The target was an acyl-CoA thioesterase from an Ignavibacteriota bacterium.

Target sequence: MYSVEYKVMFSDTDPGGIMFFANYFKIAHFAYEQFFASFNLKKNYFQNDEFVIPIINSNGDFKAPVKFGDTIICGVFVEKIGTTSFTLNYELLVNDRIAAEIKTTHVFVKKSDFKKAELPEDLKECLKQHSI

Starting nanobody, numbered sequentially along the chain: QVQLQESGGGLVQAGGSLRLSCAASGTTIDVYRFGWYRQAPGKEREFVATITGSGYKRYADSVKGRFTISRDNAKNTVYLQMNSLKPEDTAVYYCAVITFKPNSNSPEAAYWGQGTQVTVSS

The predicted pose of the binder on its target:
Amino acid sequence: MYSVEYKVMFSDTDPGGIMFFANYFKIAHFAYEQFFASFNLKKNYFQNDEFVIPIINSNGDFKAPVKFGDTIICGVFVEKIGTTSFTLNYELLVNDRIAAEIKTTHVFVKKSDFKKAELPEDLKECLKQHSI
Amino acid sequence: QVQLQESGGGLVQAGGSLRLSCAASGTTIDVYRFGWYRQAPGKEREFVATITGSGYKRYADSVKGRFTISRDNAKNTVYLQMNSLKPEDTAVYYCAVITFKPNSNSPEAAYWGQGTQVTVSS
């Protein structure tokens, strides 16, 4: 399972002094970007003229408050690999406790016709190595 | 502060079954990722199974299909059901709370139990 560290900023919190719920998704997306970078693929699937990988669904389960100055360990793993899609799961830990669980579903799409496309084999192989 | 105590180990004949229990105290278990590890004499401690906060399960290849990890949040207990036991499964079994170091693919235990001996005779 791939993981990253994120130190909670003052700007991540709400007036009550705890993490504003939307910032859990931003932190998960940060982990997603680092996760893909760790594959060291020659093709950059985030910046190219041929494909885009939109998120079509997300879910959050918020189990404990997170405060300014906390350090999050965000684990990323692949829950599901479809023909044209994949689902990532994120466990956000503070002091070894799960503070939040995030899920995102991603679809591989050609820019030329805006239709779903099969996951490239190089990407699929990397995703399989990080499956549950 | 989490404290873990394993039980249910013992001597069993090859092909037999055992159920290990890991009782947690000091908190509720639903907010932790748990794992089972084992250590045979003269060997390094090795991964056996893990259960995520969401209930997803992963197993070492050597035990896949024979062992099942589960949890009972009401009893604050994690279980390892071990079926079709082999002499190679002989080890001290440890329950652990699992975390990861930043930028690492390797799991790391934050808290360990004391261990329970499992001996599988032929």
């Amino acid at each position: 399972m791939y993981s990253v560290e994120y130190k909670v900023m003052f700007s991540d919190t709400d007036p009550g002094g705890i993490m504003f719920f939307a910032n859990y998704f931003k932190i998960a997306h940060f982990a997603y970007e680092q996760f893909f970078a760790s594959f060291n693929l020659k093709k950059n699937y985030f910046q190219n003229d041929e494909f885009v990988i939109p998120i079509i669904n997300s879910n959050g389960d918020f189990k404990a408050p997170v405060k300014f100055g906390d350090t999050i360990i965000c684990g990323v793993f692949v829950e599901k690999i479809g023909t044209t899609s994949f689902t990532l799961n994120y466990e956000l830990l503070v002091n070894d406790r799960i503070a939040a669980e995030i899920k995102t579903t991603h679809v591989f799409v050609k820019k030329s016709d805006f239709k779903k496309a099969e996951l490239p084999e190089d990407l699929k192989e990397c995703l399989k190595q990080h499956s549950i | 502060q989490v404290q873990l105590q394993e039980s249910g180990g013992g001597l069993v004949q090859a092909g037999g079954s055992l159920r290990l229990s890991c009782a947690a105290s000091g908190t509720t278990i639903d907010v932790y990722r748990f794992g089972w590890y084992r250590q045979a004499p003269g060997k390094e401690r090795e991964f056996v199974a893990t259960i995520t906060g969401s209930g997803y399960k992963r197993y070492a290849d050597s035990v896949k299909g024979r062992f099942t990890i589960s949890r009972d949040n009401a009893k604050n207990t994690v279980y390892l059901q071990m079926n079709s036991l082999k002499p190679e499964d002989t080890a001290v079994y440890y329950c652990a709370v699992i975390t990861f170091k930043p930028n690492s693919n390797s799991p790391e235990a934050a808290y360990w139990g004391q261990g329970t001996q499992v001996t599988v005779s032929s």

All structures here were computed, so every effect on binding is a prediction, not a measurement.

The first candidate made four CDR3 swaps: F100V, N103G, S104N and N105Y. The binder's Phe100 had rested on the target's Met1 and Asn103 had hydrogen-bonded backbone to backbone with its Ser3, while Ser104 and Asn105 only grazed that end of the chain. Predicted binding was weaker than the parent's. No reliable pose emerged, though a smaller side chain and a more flexible backbone may have loosened the loop.

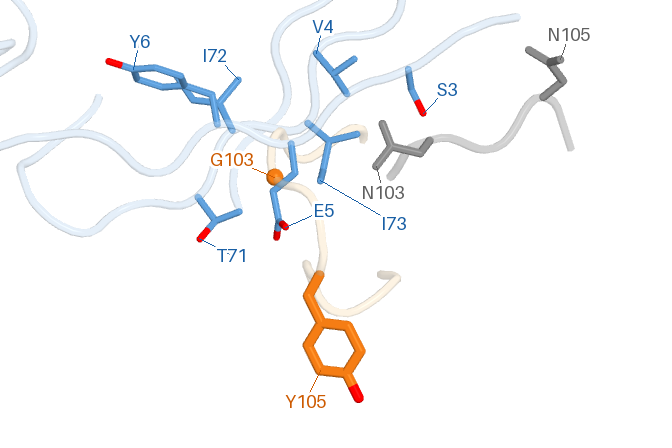
N105Y and N103G on the parent's pose near target Ser3, Glu5 and Ile73, with old side chains gray, new ones orange and target residues blue. In every panel, a dashed line is a polar contact in that particular model; only those that persist from model to model count as bonds in the text.

Next came R33F, S54G, I98V and P107F. Arg33 had touched the target's Met1 and formed a salt bridge with its Glu91, and Ser54 had hydrogen-bonded to its Glu101; the other two made little or no contact. The bottom line was much better predicted binding, and this became the parent. The pose shifted: Phe33 lay against the target's Glu91, Leu93 and Ile98, Gly54's backbone bonded to Glu91, and the binder's Asp30 paired with target Lys63. Burying the new ring may have helped, but no swap was tested alone.

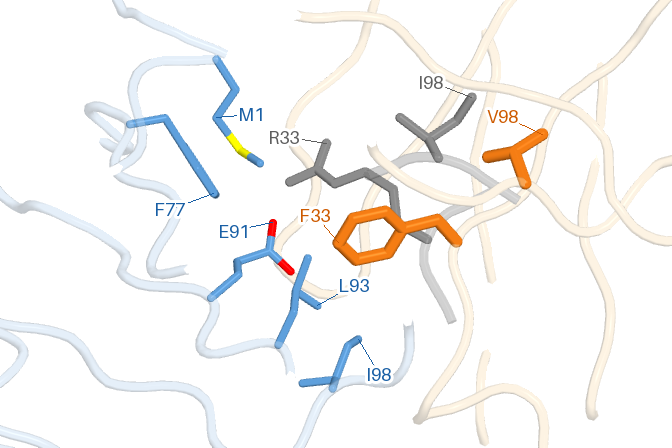
R33F and I98V near target Glu91, Leu93 and Ile98.

T52Y, Y56V and R58K reworked CDR2, where Thr52 had hydrogen-bonded to the target's Glu91, Tyr56 had covered its Met1 and Phe77, and Arg58 had brushed Met1. The variant was classed as sharply lowering predicted affinity. Its placement was uncertain; plausibly tyrosine crowded position 52 while valine reached too little surface at 56.

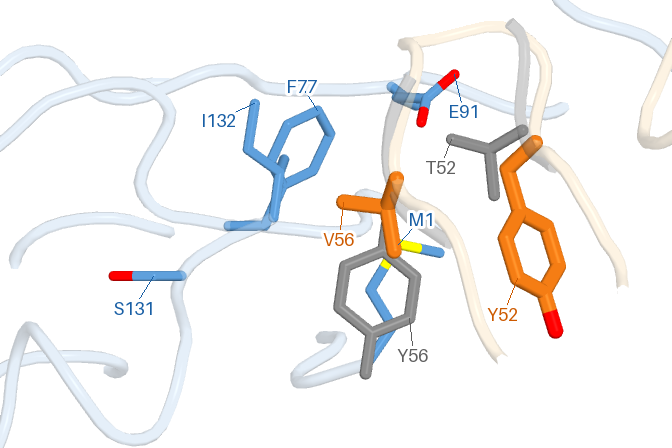
Y56V and T52Y on the parent's pose, near target Met1, Phe77 and Glu91.

Another candidate combined V31L, G53K, Y56F and T99M. Val31 had touched the target's Lys63 and backbone-bonded to its Ile98, Gly53's backbone had bonded to Glu91, Tyr56 had lain on Met1 and Phe77, and Thr99 on Asp96. Modelled binding was far weaker than the parent's. Without a dependable pose, crowding by three larger side chains was only a guess.

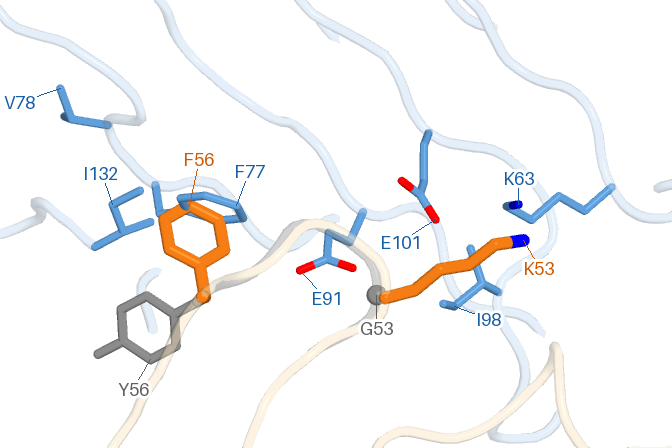
Y56F and G53K on the parent's pose, near target Lys63, Phe77 and Glu91.

V31D, R58Y and N105S followed. Val31 still sat against the target's Lys63, Arg58 hardly reached its Met1, and Asn105 bonded to Met1's backbone. The upshot was improved predicted binding and a new parent. In a shifted pose, Asp31 formed salt bridges with the target's Lys63 and Arg97, Tyr58 lay across its Met1, Phe77 and Ile132, and Ser105 kept the backbone bond. An acid between basic residues and a ring on a greasy patch were both plausible gains.

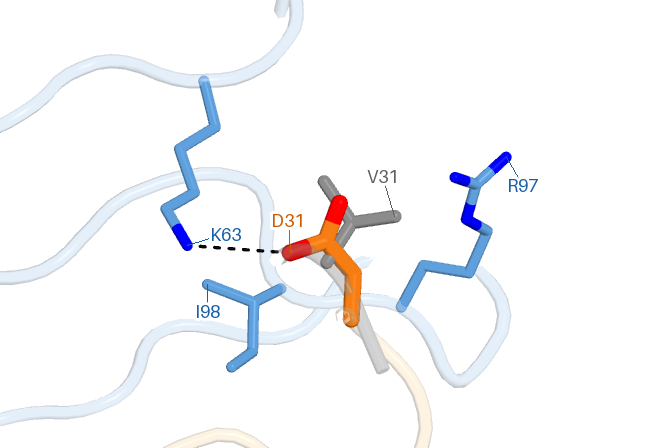
V31D beside target Lys63, Arg97 and Ile98.

Then came D31E, Y32F, Y56H and Y111N. Asp31 had held those salt bridges, Tyr32 had leaned on the target's Asp96 and Arg97, and Tyr56 had covered its Phe77 and Ile132 while bonding to Asn89. Tyr111 had no lasting contact. This set was rated strongly affinity-lowering in the prediction. Glu31 kept Arg97 but lost Lys63, and His56 gained a bond to Glu91 but left Ile132. Perhaps the extra polar contact could not repay the lost hydrophobic one.

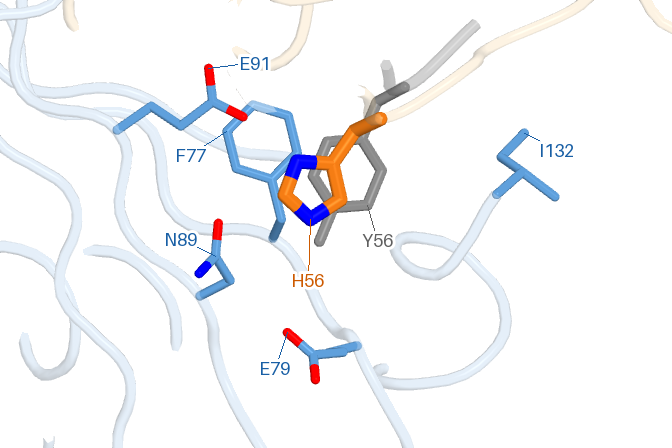
Y56H near target Phe77, Asn89, Glu91 and Ile132.

The next candidate carried F33R, T52S and Y56L. Phe33 had lain on the target's Glu91, Leu93 and Ile98, Thr52 on its Phe77, and Tyr56 on Phe77 and Ile132. Computed binding was stronger than the parent's, so all three swaps stayed. Arg33 regained its salt bridge to Glu91, Ser52 bonded to the same acid, and Leu56 fitted against Phe77, Asn89 and Ile132. The binder's Phe107 now met target Phe77, although Asp31 lost Lys63. Giving Glu91 two polar side-chain partners probably helped, and the earlier gain evidently did not depend on keeping Phe33.

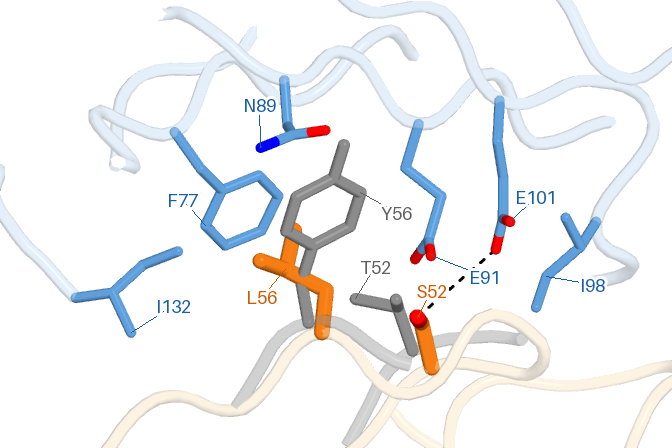
Y56L and T52S near target Phe77, Glu91 and Ile132, with the old binder laid onto the new pose.

Y32K, R33P, L56Y and F107E altered four contacts: Tyr32 on the target's Asp96 and Arg97, Arg33 on its Glu91, and Leu56 and Phe107 on its Phe77. The verdict was much poorer predicted binding, with no trustworthy pose. Tyrosine had served at 56 before, so likelier culprits were the lost salt bridge, lysine facing Arg97, or glutamate on a hydrophobic patch.

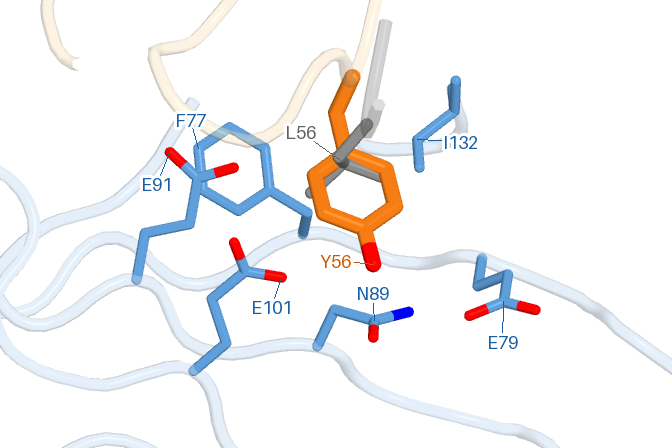
L56Y near target Phe77, Asn89 and Ile132.

K57T, S105N and S106R worked at the rim. Lys57 had skimmed the target's Ile132 and Ser106 its Met1, while Ser105 had bonded to Met1's backbone. The variant came out as lowering predicted affinity. Thr57 and Arg106 stayed peripheral, but Asn105 missed the backbone bond, a possible cause.

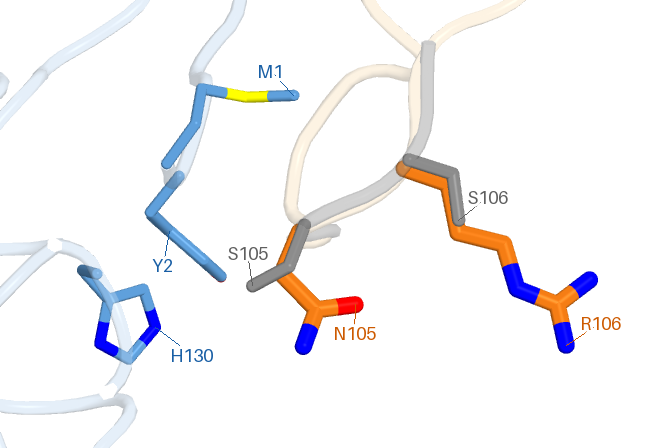
S105N and S106R near target Met1, Tyr2 and His130.

S105N returned alongside G53S and N103G. Besides Ser105's bond, Asn103 had paired with the backbone of the target's Ser3, and Gly53 had lightly touched the region around its Glu101. Binding was predicted to be far weaker than the parent's. Asn105 found the target's Tyr2 and Ser3, but both Gly103 and Ser104 lacked their backbone bonds to Ser3, suggesting that the loop had slipped along the strand edge.

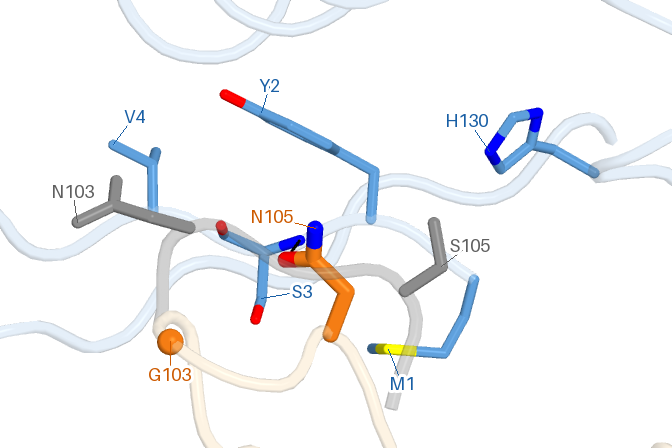
S105N and N103G near target Met1, Tyr2 and Ser3.

Another candidate took D30N, T99P, S104G and S105G. Asp30 and Thr99 had been marginal contacts, whereas Ser104 and Ser105 had bonded to the backbone of the target's Ser3 and Met1, respectively. The net result was much poorer modelled binding. No pose was convincing; a proline and two glycines could easily have reshaped CDR3.

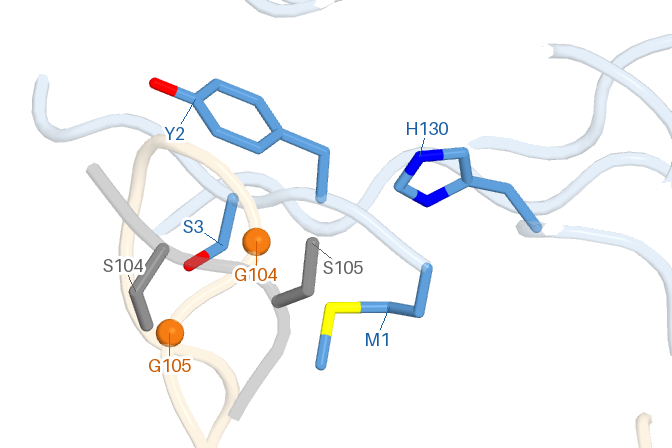
S105G and S104G on the parent's pose, near target Met1, Tyr2 and Ser3.

F100V, K101L and F107L came next. Phe100 by now nestled among the target's Met1, Ser3, Ile73, Cys74, Gly75, Phe77, Glu91 and Leu93. Lys101's backbone bonded to Ser3, and Phe107 covered Met1 and Phe77. The set was scored as greatly reducing predicted affinity. Val100 reached only Met1, Ile73 and Leu93, and Leu107 lost Met1. Leu101 kept its bond, but those from positions 103 and 105 vanished. The smaller side chains apparently underfilled the site.

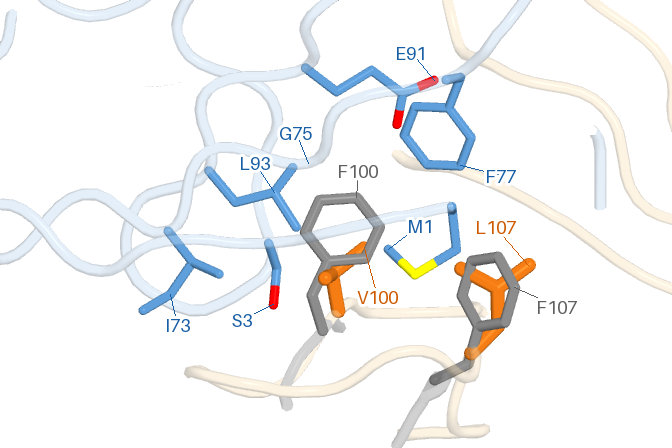
F100V and F107L near target Met1, Ile73, Phe77 and Leu93.

G54I, L56A, F100K and K101L spanned two loops. Gly54's backbone had bonded to the target's Glu101, Leu56 had covered its Phe77, Asn89 and Ile132, and Phe100 and Lys101 sat as before. Expected binding fell far below the parent's. The complex could not be placed reliably, but a charge in Phe100's largely nonpolar site and a stub at 56 both looked costly.

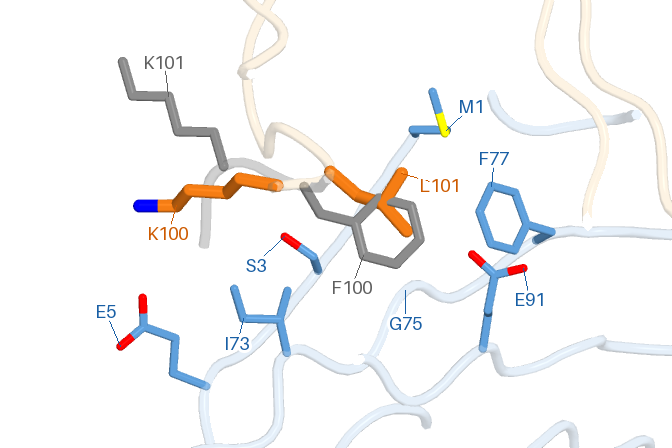
F100K and K101L near target Ser3, Ile73 and Phe77.

Then came K57L, P102V, S104A and S105T. Lys57 had grazed the target's Ile132, Pro102 had rested on its Glu5 and Ile73, and the serines had bonded to its backbone. The bottom line was poorer predicted binding. Most contacts survived, but Thr105 touched Met1 without bonding to it. That, or losing proline's rigidity, might explain the drop.

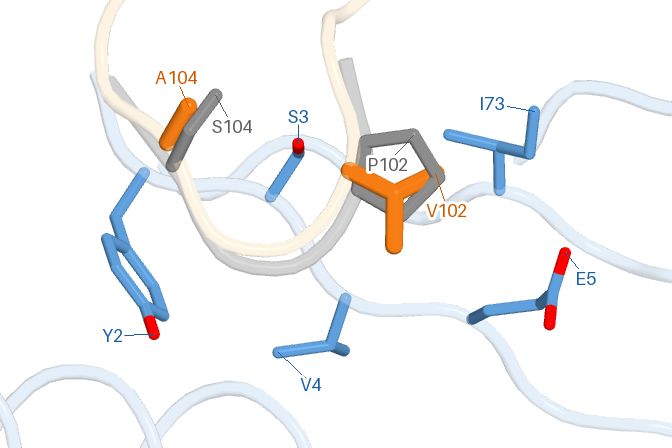
P102V and S104A near target Ser3, Glu5 and Ile73.

D30S, G54Y, Y58F and S105L followed. Asp30 had brushed the target's Ile98, Gly54 had bonded to its Glu101, Tyr58 had lain on Phe77, and Ser105 had held Met1. Predicted affinity was marked sharply down. Tyr54 added contacts with the target's Asp61 and Ile98, but Phe58 traded Phe77 for Ile132, and Leu105 lay on Tyr2 with no hydrogen bond. The added bulk seemingly could not offset those losses.

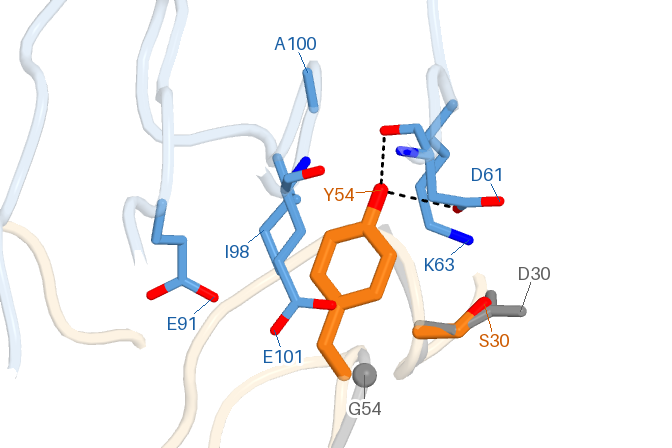
G54Y and D30S near target Asp61, Lys63, Ile98 and Glu101.

One candidate joined R33L, Y58F and S104N. Arg33 had paired with the target's Glu91, Tyr58 had touched its Phe77, and Ser104 had bonded to its Ser3. Computed binding was far weaker than the parent's. Phe58 and Asn104 kept their contacts, while Leu33 lay on Glu91, Leu93 and Ile98. The missing salt bridge was the obvious suspect, though Phe33 had managed without it in an earlier parent.

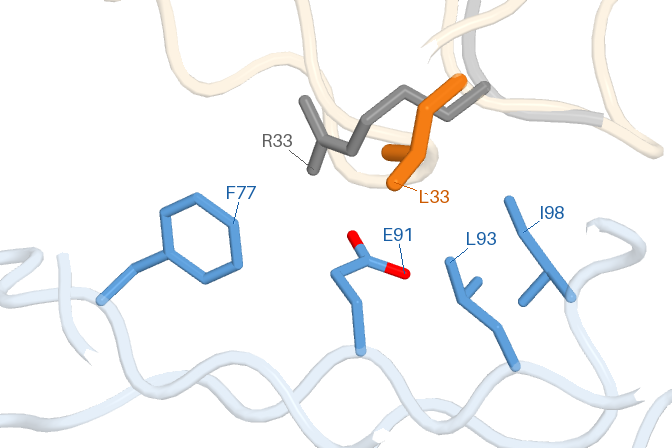
R33L near target Glu91, Leu93 and Ile98.

Y32V, F100S and F107M replaced three aromatics: Tyr32 on the target's Asp96 and Arg97, Phe100 in its broad site, and Phe107 on its Met1 and Phe77. The result was much poorer predicted binding. No credible pose was found, plausibly because so much packing surface was gone.

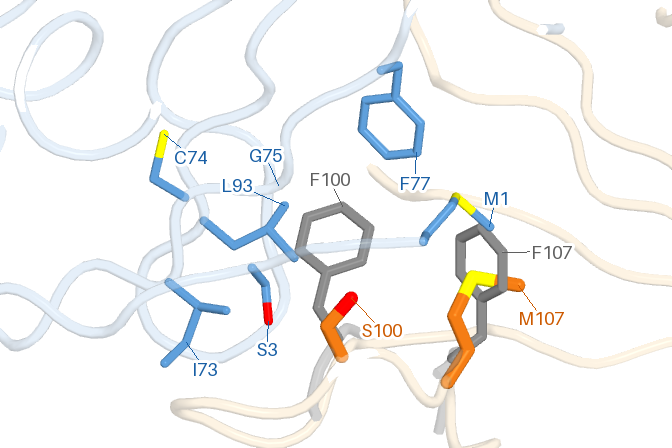
F100S and F107M near target Met1, Ile73, Phe77 and Leu93.

G54S, S106R and Y111K came next. Gly54 had bonded to the target's Glu101 through its backbone, while Ser106 and Tyr111 had only skimmed its Met1 and Asp96, respectively. The variant was rated affinity-enhancing in the prediction and was kept. Ser54 bonded to Glu101 through its side chain, Arg106 stayed peripheral, and Lys111 made no steady contact. The hydroxyl may have helped, but the contacts did not settle the cause.

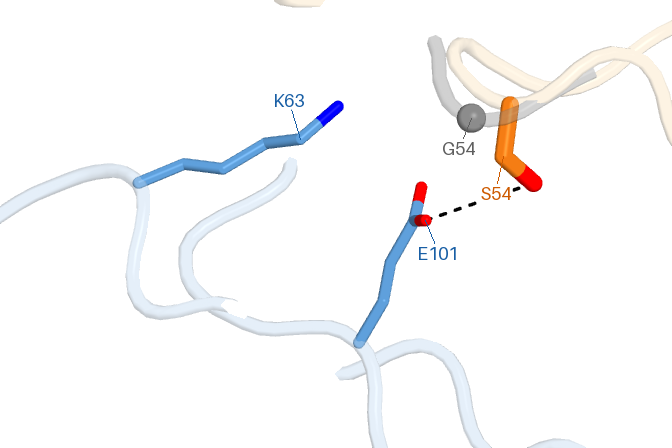
G54S beside target Lys63 and Glu101.

That candidate was the best overall, predicted to bind far better than the start. It carried V31D, T52S, Y56L, R58Y, I98V, N105S, S106R, P107F and Y111K, with Arg33 and Ser54 restored.

Final sequence: QVQLQESGGGLVQAGGSLRLSCAASGTTIDDYRFGWYRQAPGKEREFVATISGSGLKYYADSVKGRFTISRDNAKNTVYLQMNSLKPEDTAVYYCAVVTFKPNSSRFEAAKWGQGTQVTVSS

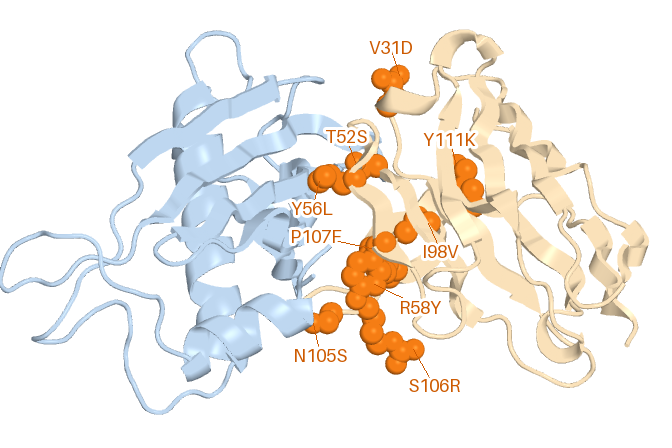
The final complex, with the target pale blue, the binder pale orange and side chains that differ from the start as orange spheres.

For this target, the predictions favored aromatic rings at binder positions 100 and 107 over the surface around the target's Met1, Ile73, Phe77 and Leu93, with leucine at 56 against its Asn89 and Ile132. They favored a CDR3 whose backbone paired with the target's Ser3, with proline at 102 and serine at 105 to bond to Met1. Around that core, the target's charges were best matched by the binder's Asp31 and Tyr32 at Arg97, Arg33 and Ser52 at Glu91, and Ser54 at Glu101.

The predictions disfavored smaller or charged replacements at 100 and 107, glycines at 103 to 105, and bulky residues at 52 to 54. Since swaps always came in groups, these preferences are inferences about combinations rather than verdicts on single residues.